The starting design is a nanobody modelled against a largely helical surface of an AraC-family transcriptional regulator from Pantoea. Every structure and binding outcome here comes from computation, not experiment.

Target sequence: MPRREQIIEDLTHWIDLNLHAVHSIEDVAARSGYSRWHIQHMFKQVNRVSILAYVRQRRLERAAKDLTEGQESISAIALRHGFGSQQAFSRAFIKWQKMKPSTFRSCAR

Starting nanobody: QLQLVESGGGLVQAGGSMRLSCAASRNIFDYTMGWHRQAPGKQRELVAKIYLVSINYADSVKGRFTISRDNTKNTVYLQMNSLKVEDTAVYYCAAERFITSQIYWGQGTQVTVSS

Computed backbone of the complex, before any changes:
Amino acid sequence: MPRREQIIEDLTHWIDLNLHAVHSIEDVAARSGYSRWHIQHMFKQVNRVSILAYVRQRRLERAAKDLTEGQESISAIALRHGFGSQQAFSRAFIKWQKMKPSTFRSCAR
Amino acid sequence: QLQLVESGGGLVQAGGSMRLSCAASRNIFDYTMGWHRQAPGKQRELVAKIYLVSINYADSVKGRFTISRDNTKNTVYLQMNSLKVEDTAVYYCAAERFITSQIYWGQGTQVTVSS
């Protein structure tokens, strides 16, 4: 496996395990040992998406799990998964799932 | 690296049933998990996939096959009922990360349906 791809695979795995601790690109860069610019370039080359887009998507997926499994409010889920507002969460969720979080919750039940 | 190991294949008479299992080395909630099959002389084809609340089946198996998963065991299943000779194939488990479209494959398990 090429060194760049292995570095990015290991970093991606770390992101998945540490989503709660990733607040900015700086957190990812510090973990990687590369500059922000370099690690963003490498990550996009290998994964075909930016680091922030990846993190947001992973958080959306974790939020989707909470929507299906519990009764926590949509606003509380959005904030706990690092979205700045329920509105920002809902926009991202609709773009991804083509339905509102509330509708998704109802369909999963 | 995500690793997938299929089991449950074998020989079965037409009209019979069989359940395939795919054990994953990591939590699979967030992956698109799927079953594909490759019959002799044919291209590998999608049989069924599951992603979050969405499930899709190939027309040839709809109503006869059921995909399901148990996230606590990191396992996806394919329940195959009313098996036909044309279902004979090597069945592969696949996991795809939605955002990157990277696909991981298992080694495959042979299913043979005899008349």

Numbering runs sequentially along each chain, not by an antibody scheme, and residues belong to the binder unless marked as the target's. In CDR1, F29 rests on target K65, and D30 forms salt bridges with target R58 and R62. In CDR2, Y51 hydrogen-bonds to target E61, while L52 and V53 cover target W96, F104 and A108. In CDR3, R97 pairs with target D16, and F98, I99 and T100 spread across target N47, V49, Y54, Q57 and W96. Each design builds on the best so far, the incumbent.

Would L52F hurt the binder's grip on the target?

Result: No, it is predicted to improve it, and L52F is kept. Leucine touches target W96 and F104; phenylalanine retains both and also reaches target E61 and A64. The larger ring probably fills this aromatic patch more completely.

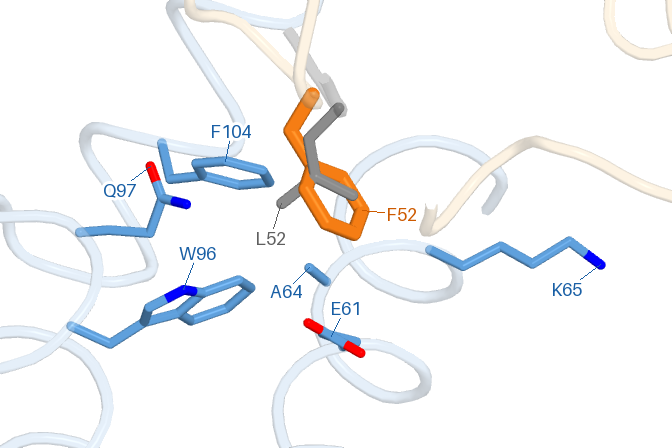
L52F, with the old side chain gray, the new one orange, and target residues including E61, A64, W96 and F104 blue. These views use one predicted model apiece and draw its polar contacts as dashes; the discussion ignores those that don't recur across predictions.

Is R97N/T100Y worse at binding than the incumbent?

Result: Yes, far worse in the prediction, so it is dropped. No reliable pose emerges. Asparagine lacks the charge that pairs R97 with target D16, and tyrosine may crowd threonine's place against target N47 and Y54. Either could be responsible.

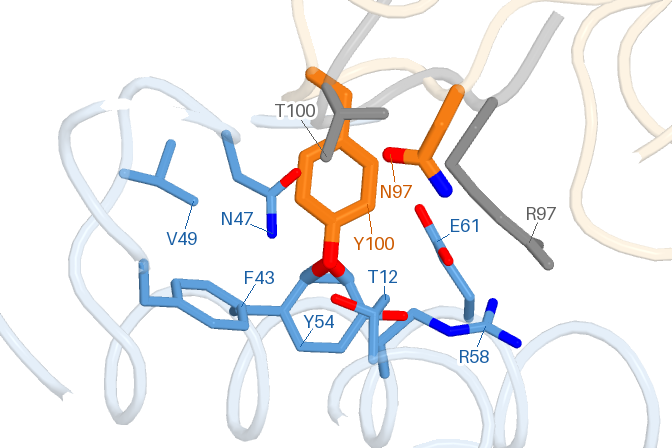
R97N/T100Y with target N47, V49, Y54 and R58.

After F98Y/S101P, does binding go down?

Result: No, predicted binding goes up, and both mutations carry forward. Y98 keeps the ring contacts with target Q57 and W96. Serine has no stable partner, whereas P101 lies against target N47 and R48. Proline may also stiffen CDR3, but neither mutation is tested alone.

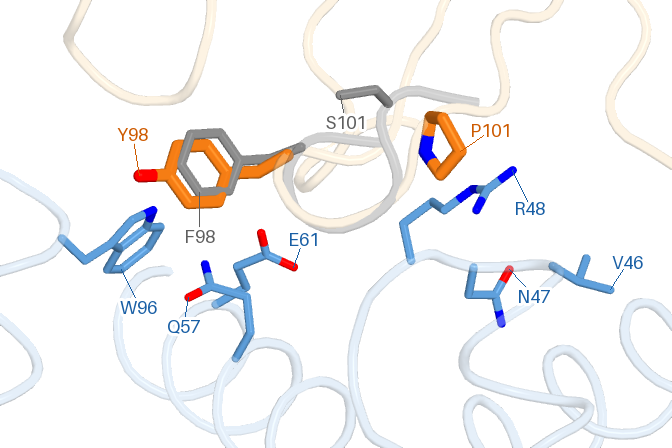
F98Y/S101P with target N47, R48, Q57 and W96.

What is the expected binding outcome of F52R?

Result: Probably greatly diminished binding, so F52 stays. The complex cannot be modelled with confidence. A flexible, charged arginine is presumably a poor substitute for a nonpolar ring against target A64, W96 and F104, even with acidic target E61 nearby.

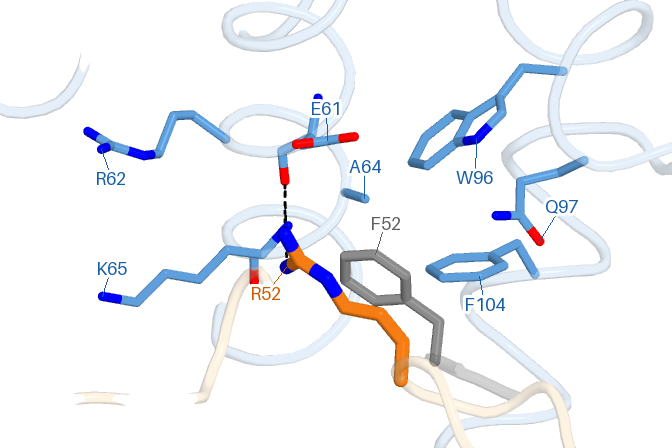
F52R with target E61, A64, W96 and F104.

Would D30G/Y98S loosen the binder's hold?

Result: Yes, modelled binding weakens, and the incumbent stands. Glycine gives up the salt bridge to target R58 and only grazes the surface. S98 hydrogen-bonds to target E61 but loses the ring's contacts with target Q57 and W96. The new bond apparently cannot repay these losses.

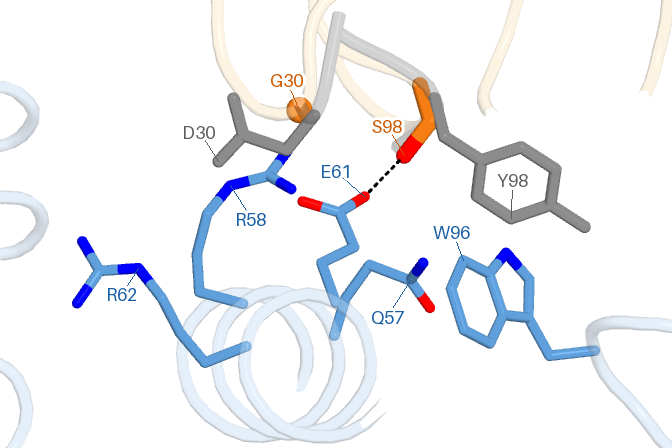
D30G/Y98S with target Q57, R58, E61 and W96.

Is V53L/T100V a poorer binder than the incumbent?

Result: No, it is predicted to be better and becomes the incumbent. L53 still meets target F104, C107 and A108, and V100 still meets target N47 and Y54. A longer side chain at 53 and a methyl replacing a hydroxyl at 100 may suit these largely nonpolar partners. Elsewhere, the Y98 backbone gains a hydrogen bond to target R58 as D30 loses its salt bridge there.

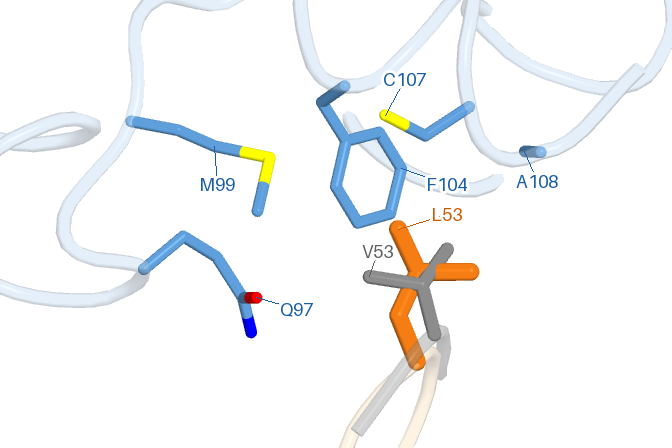
V53L with target M99, F104, C107 and A108.

Does binding fall after D30E/F52K?

Result: Yes, predicted binding falls sharply, and neither mutation is kept. With no trustworthy pose, explanations are tentative. Lysine brings charge to the aromatic patch, as arginine does, while glutamate lengthens an acidic side chain already close to target E61.

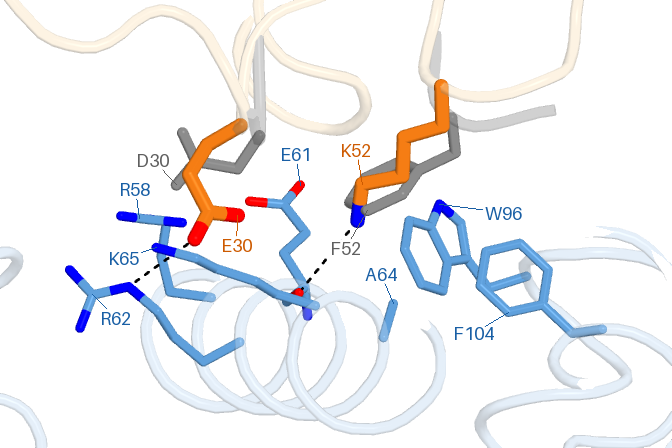
D30E/F52K with target R58, E61, W96 and F104.

What should we expect of binding with F52Y/R97Q?

Result: Probably much weaker binding, so the incumbent remains. Y52 keeps all of phenylalanine's partners, though its hydroxyl may be costly to bury. Neutral Q97 only brushes target D16, Y54 and R58. Losing the salt bridge to target D16 is a plausible cause, but is not isolated.

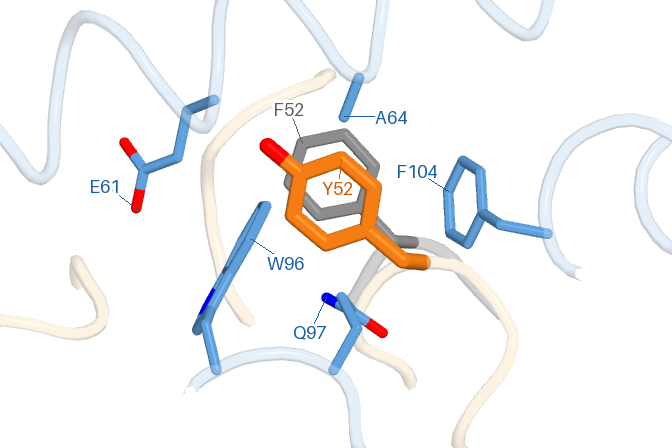
F52Y with target E61, A64, W96 and F104.

Would F29M/Y51R weaken the grip on the target?

Result: Yes, severely in the prediction, and the design is discarded. It has no dependable pose. The mutations remove the F29 ring from target R62 and K65 and the tyrosine that hydrogen-bonds to target E61 and W96. Flexible replacements may fit these sites less well.

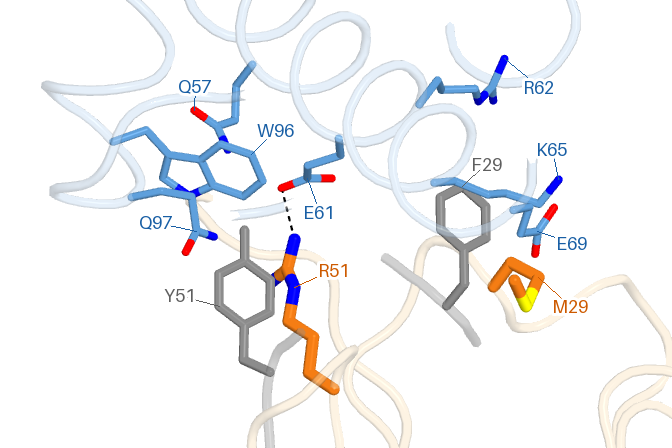
F29M/Y51R with target E61, R62, K65 and W96.

Does F52L/L53Y bind less well than the incumbent?

Result: Yes, computed binding is worse, so neither mutation stays. Returning to leucine at 52 loses target A64 and F104, undoing an earlier gain. Y53 leaves target F104, C107 and A108 for target T68 and E69, hydrogen-bonding to the latter. CDR2 seems to be drawn off its nonpolar patch.

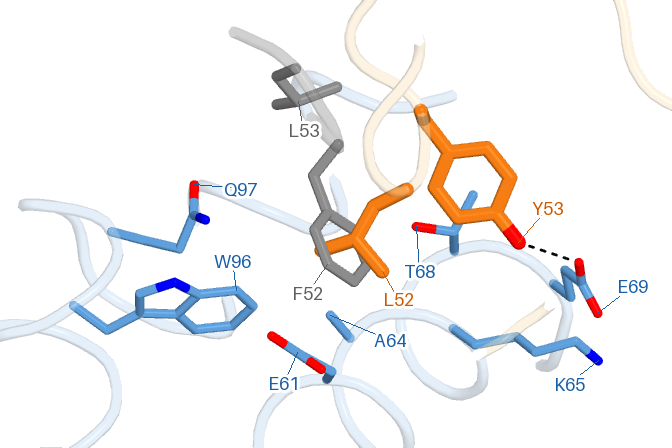
F52L/L53Y with target E61, T68, E69 and W96.

After F29W/P101Q, does binding decline?

Result: Yes, it is predicted to decline, and the incumbent holds. Tryptophan keeps target R62 and K65 and adds target E61. Glutamine loses proline's contact with target N47 and scarcely reaches target R48. The loss at CDR3 may outweigh any benefit from the bigger ring.

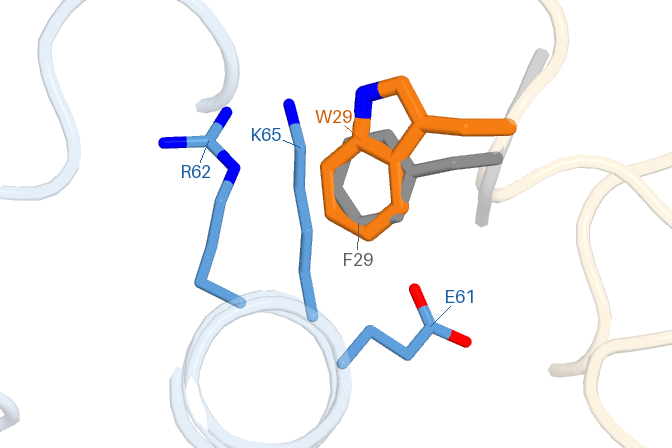
F29W with target E61, R62 and K65.

What is the expected effect of Y51F/R97K on binding?

Result: Probably a large loss, so both are set aside. F51 still touches target E61 and W96 but has no hydroxyl to hydrogen-bond with them. K97 preserves the salt bridge to target D16 and adds a hydrogen bond to target Y54. A ring and a charge are apparently not enough: the hydroxyl, arginine's shape or both may matter.

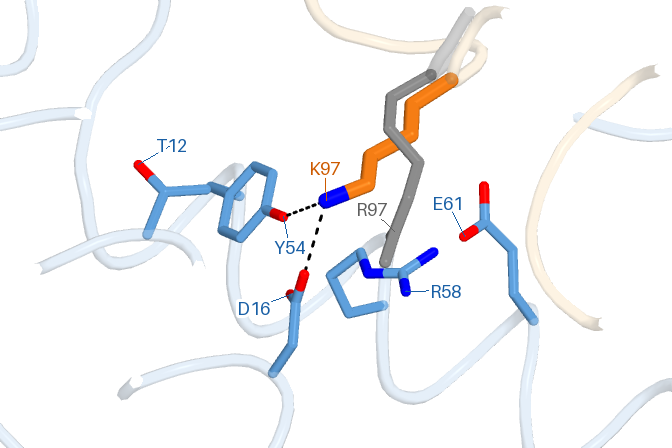
R97K with target D16, Y54 and R58.

Would D30G/N56D hurt the binder's hold?

Result: No, predicted binding stays about level, and the incumbent is retained. Glycine gives up most contact with target E61 but also removes a nearby like charge, so the effects may cancel. Position 56 makes no lasting target contact in either form.

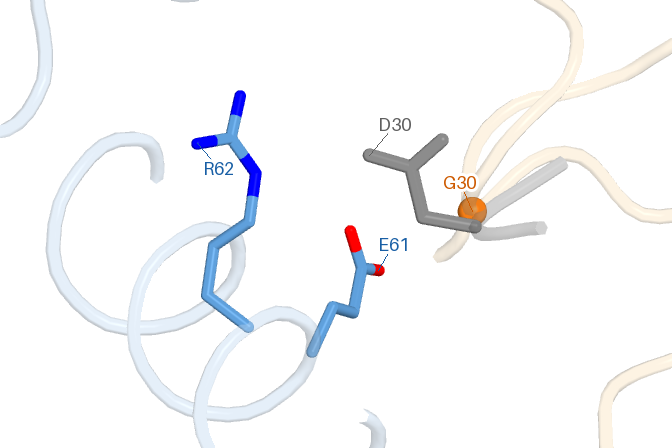
D30G with target E61 and R62.

Is F29Y/L53F worse at binding than the incumbent?

Result: Yes, it is predicted to be worse and is not kept. Y29 stays on target R62 and K65, and F53 on target F104, C107 and A108. The Y98 backbone loses its hydrogen bond to target R58, but the contacts at the mutated positions do not explain the decline.

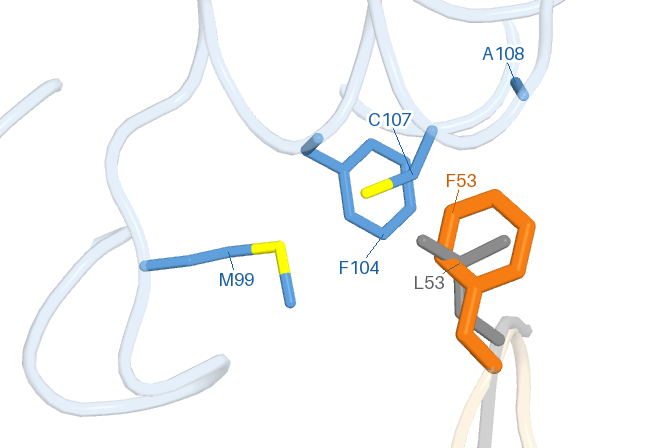
L53F with target M99, F104, C107 and A108.

Does binding drop after L53K/R97A?

Result: Yes, modelled binding drops steeply, leaving the incumbent in place. Lysine loses target C107 and puts a charged side chain beside target F104 and A108. Alanine gives up both the salt bridge to target D16 and the contact with target R58. Both changes could contribute.

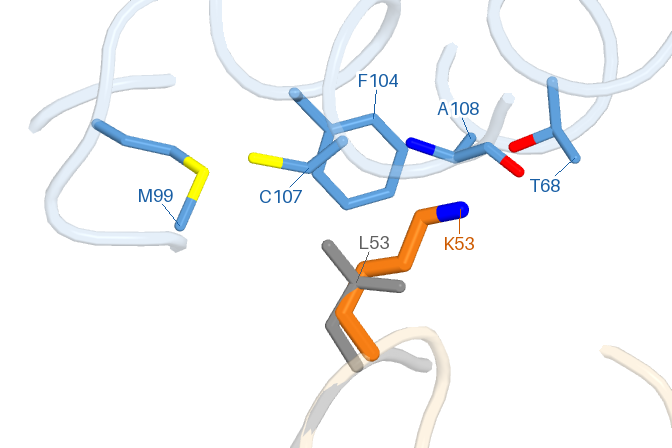
L53K with target F104, C107 and A108.

What binding outcome is expected from F29Q/F52R?

Result: Probably far weaker binding, so the design is rejected. No convincing pose is found. F52R alone causes a similar predicted loss in an earlier design, so the cost of removing the F29 ring from target R62 and K65 remains unclear.

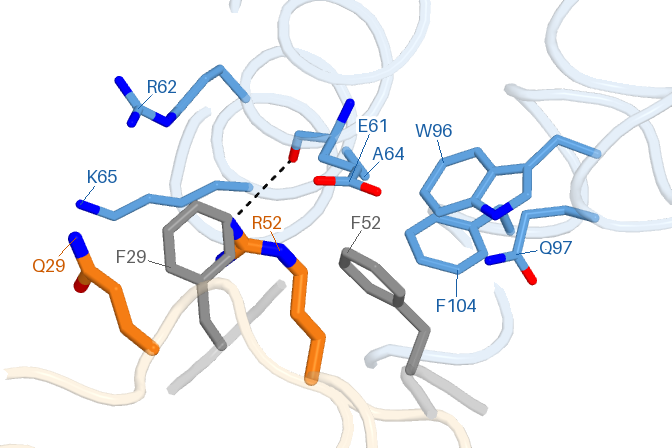
F29Q/F52R with target R62, K65, W96 and F104.

The best design overall carries L52F/V53L/F98Y/T100V/S101P. Its interface is modelled with confidence, and it is predicted to bind far better than the start.

Final nanobody: QLQLVESGGGLVQAGGSMRLSCAASRNIFDYTMGWHRQAPGKQRELVAKIYFLSINYADSVKGRFTISRDNTKNTVYLQMNSLKVEDTAVYYCAAERYIVPQIYWGQGTQVTVSS

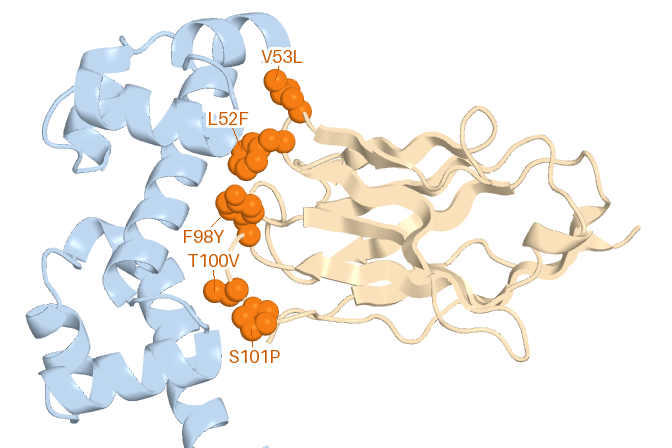
The whole final complex, with the target pale blue, the binder pale orange and the side chains that differ from the start as orange spheres.

The predictions favor a nonpolar CDR2 over target A64, W96, F104, C107 and A108. Phenylalanine at 52 has the clearest support, since it helps on its own, and the best design pairs it with leucine at 53. In CDR3, they favor a ring at 98 against target Q57 and W96, followed by I99, V100 and P101 across target N47, R48, V49 and Y54.

They also favor keeping R97 opposite target D16, the Y51 hydroxyl beside target E61 and W96, and F29 on target R62 and K65, although that evidence comes from paired mutations. Positions 30 and 56 appear more tolerant. The predictions argue most directly against positive charge at 52 and, less certainly, against aromatic or charged side chains at 53 and replacement of R97.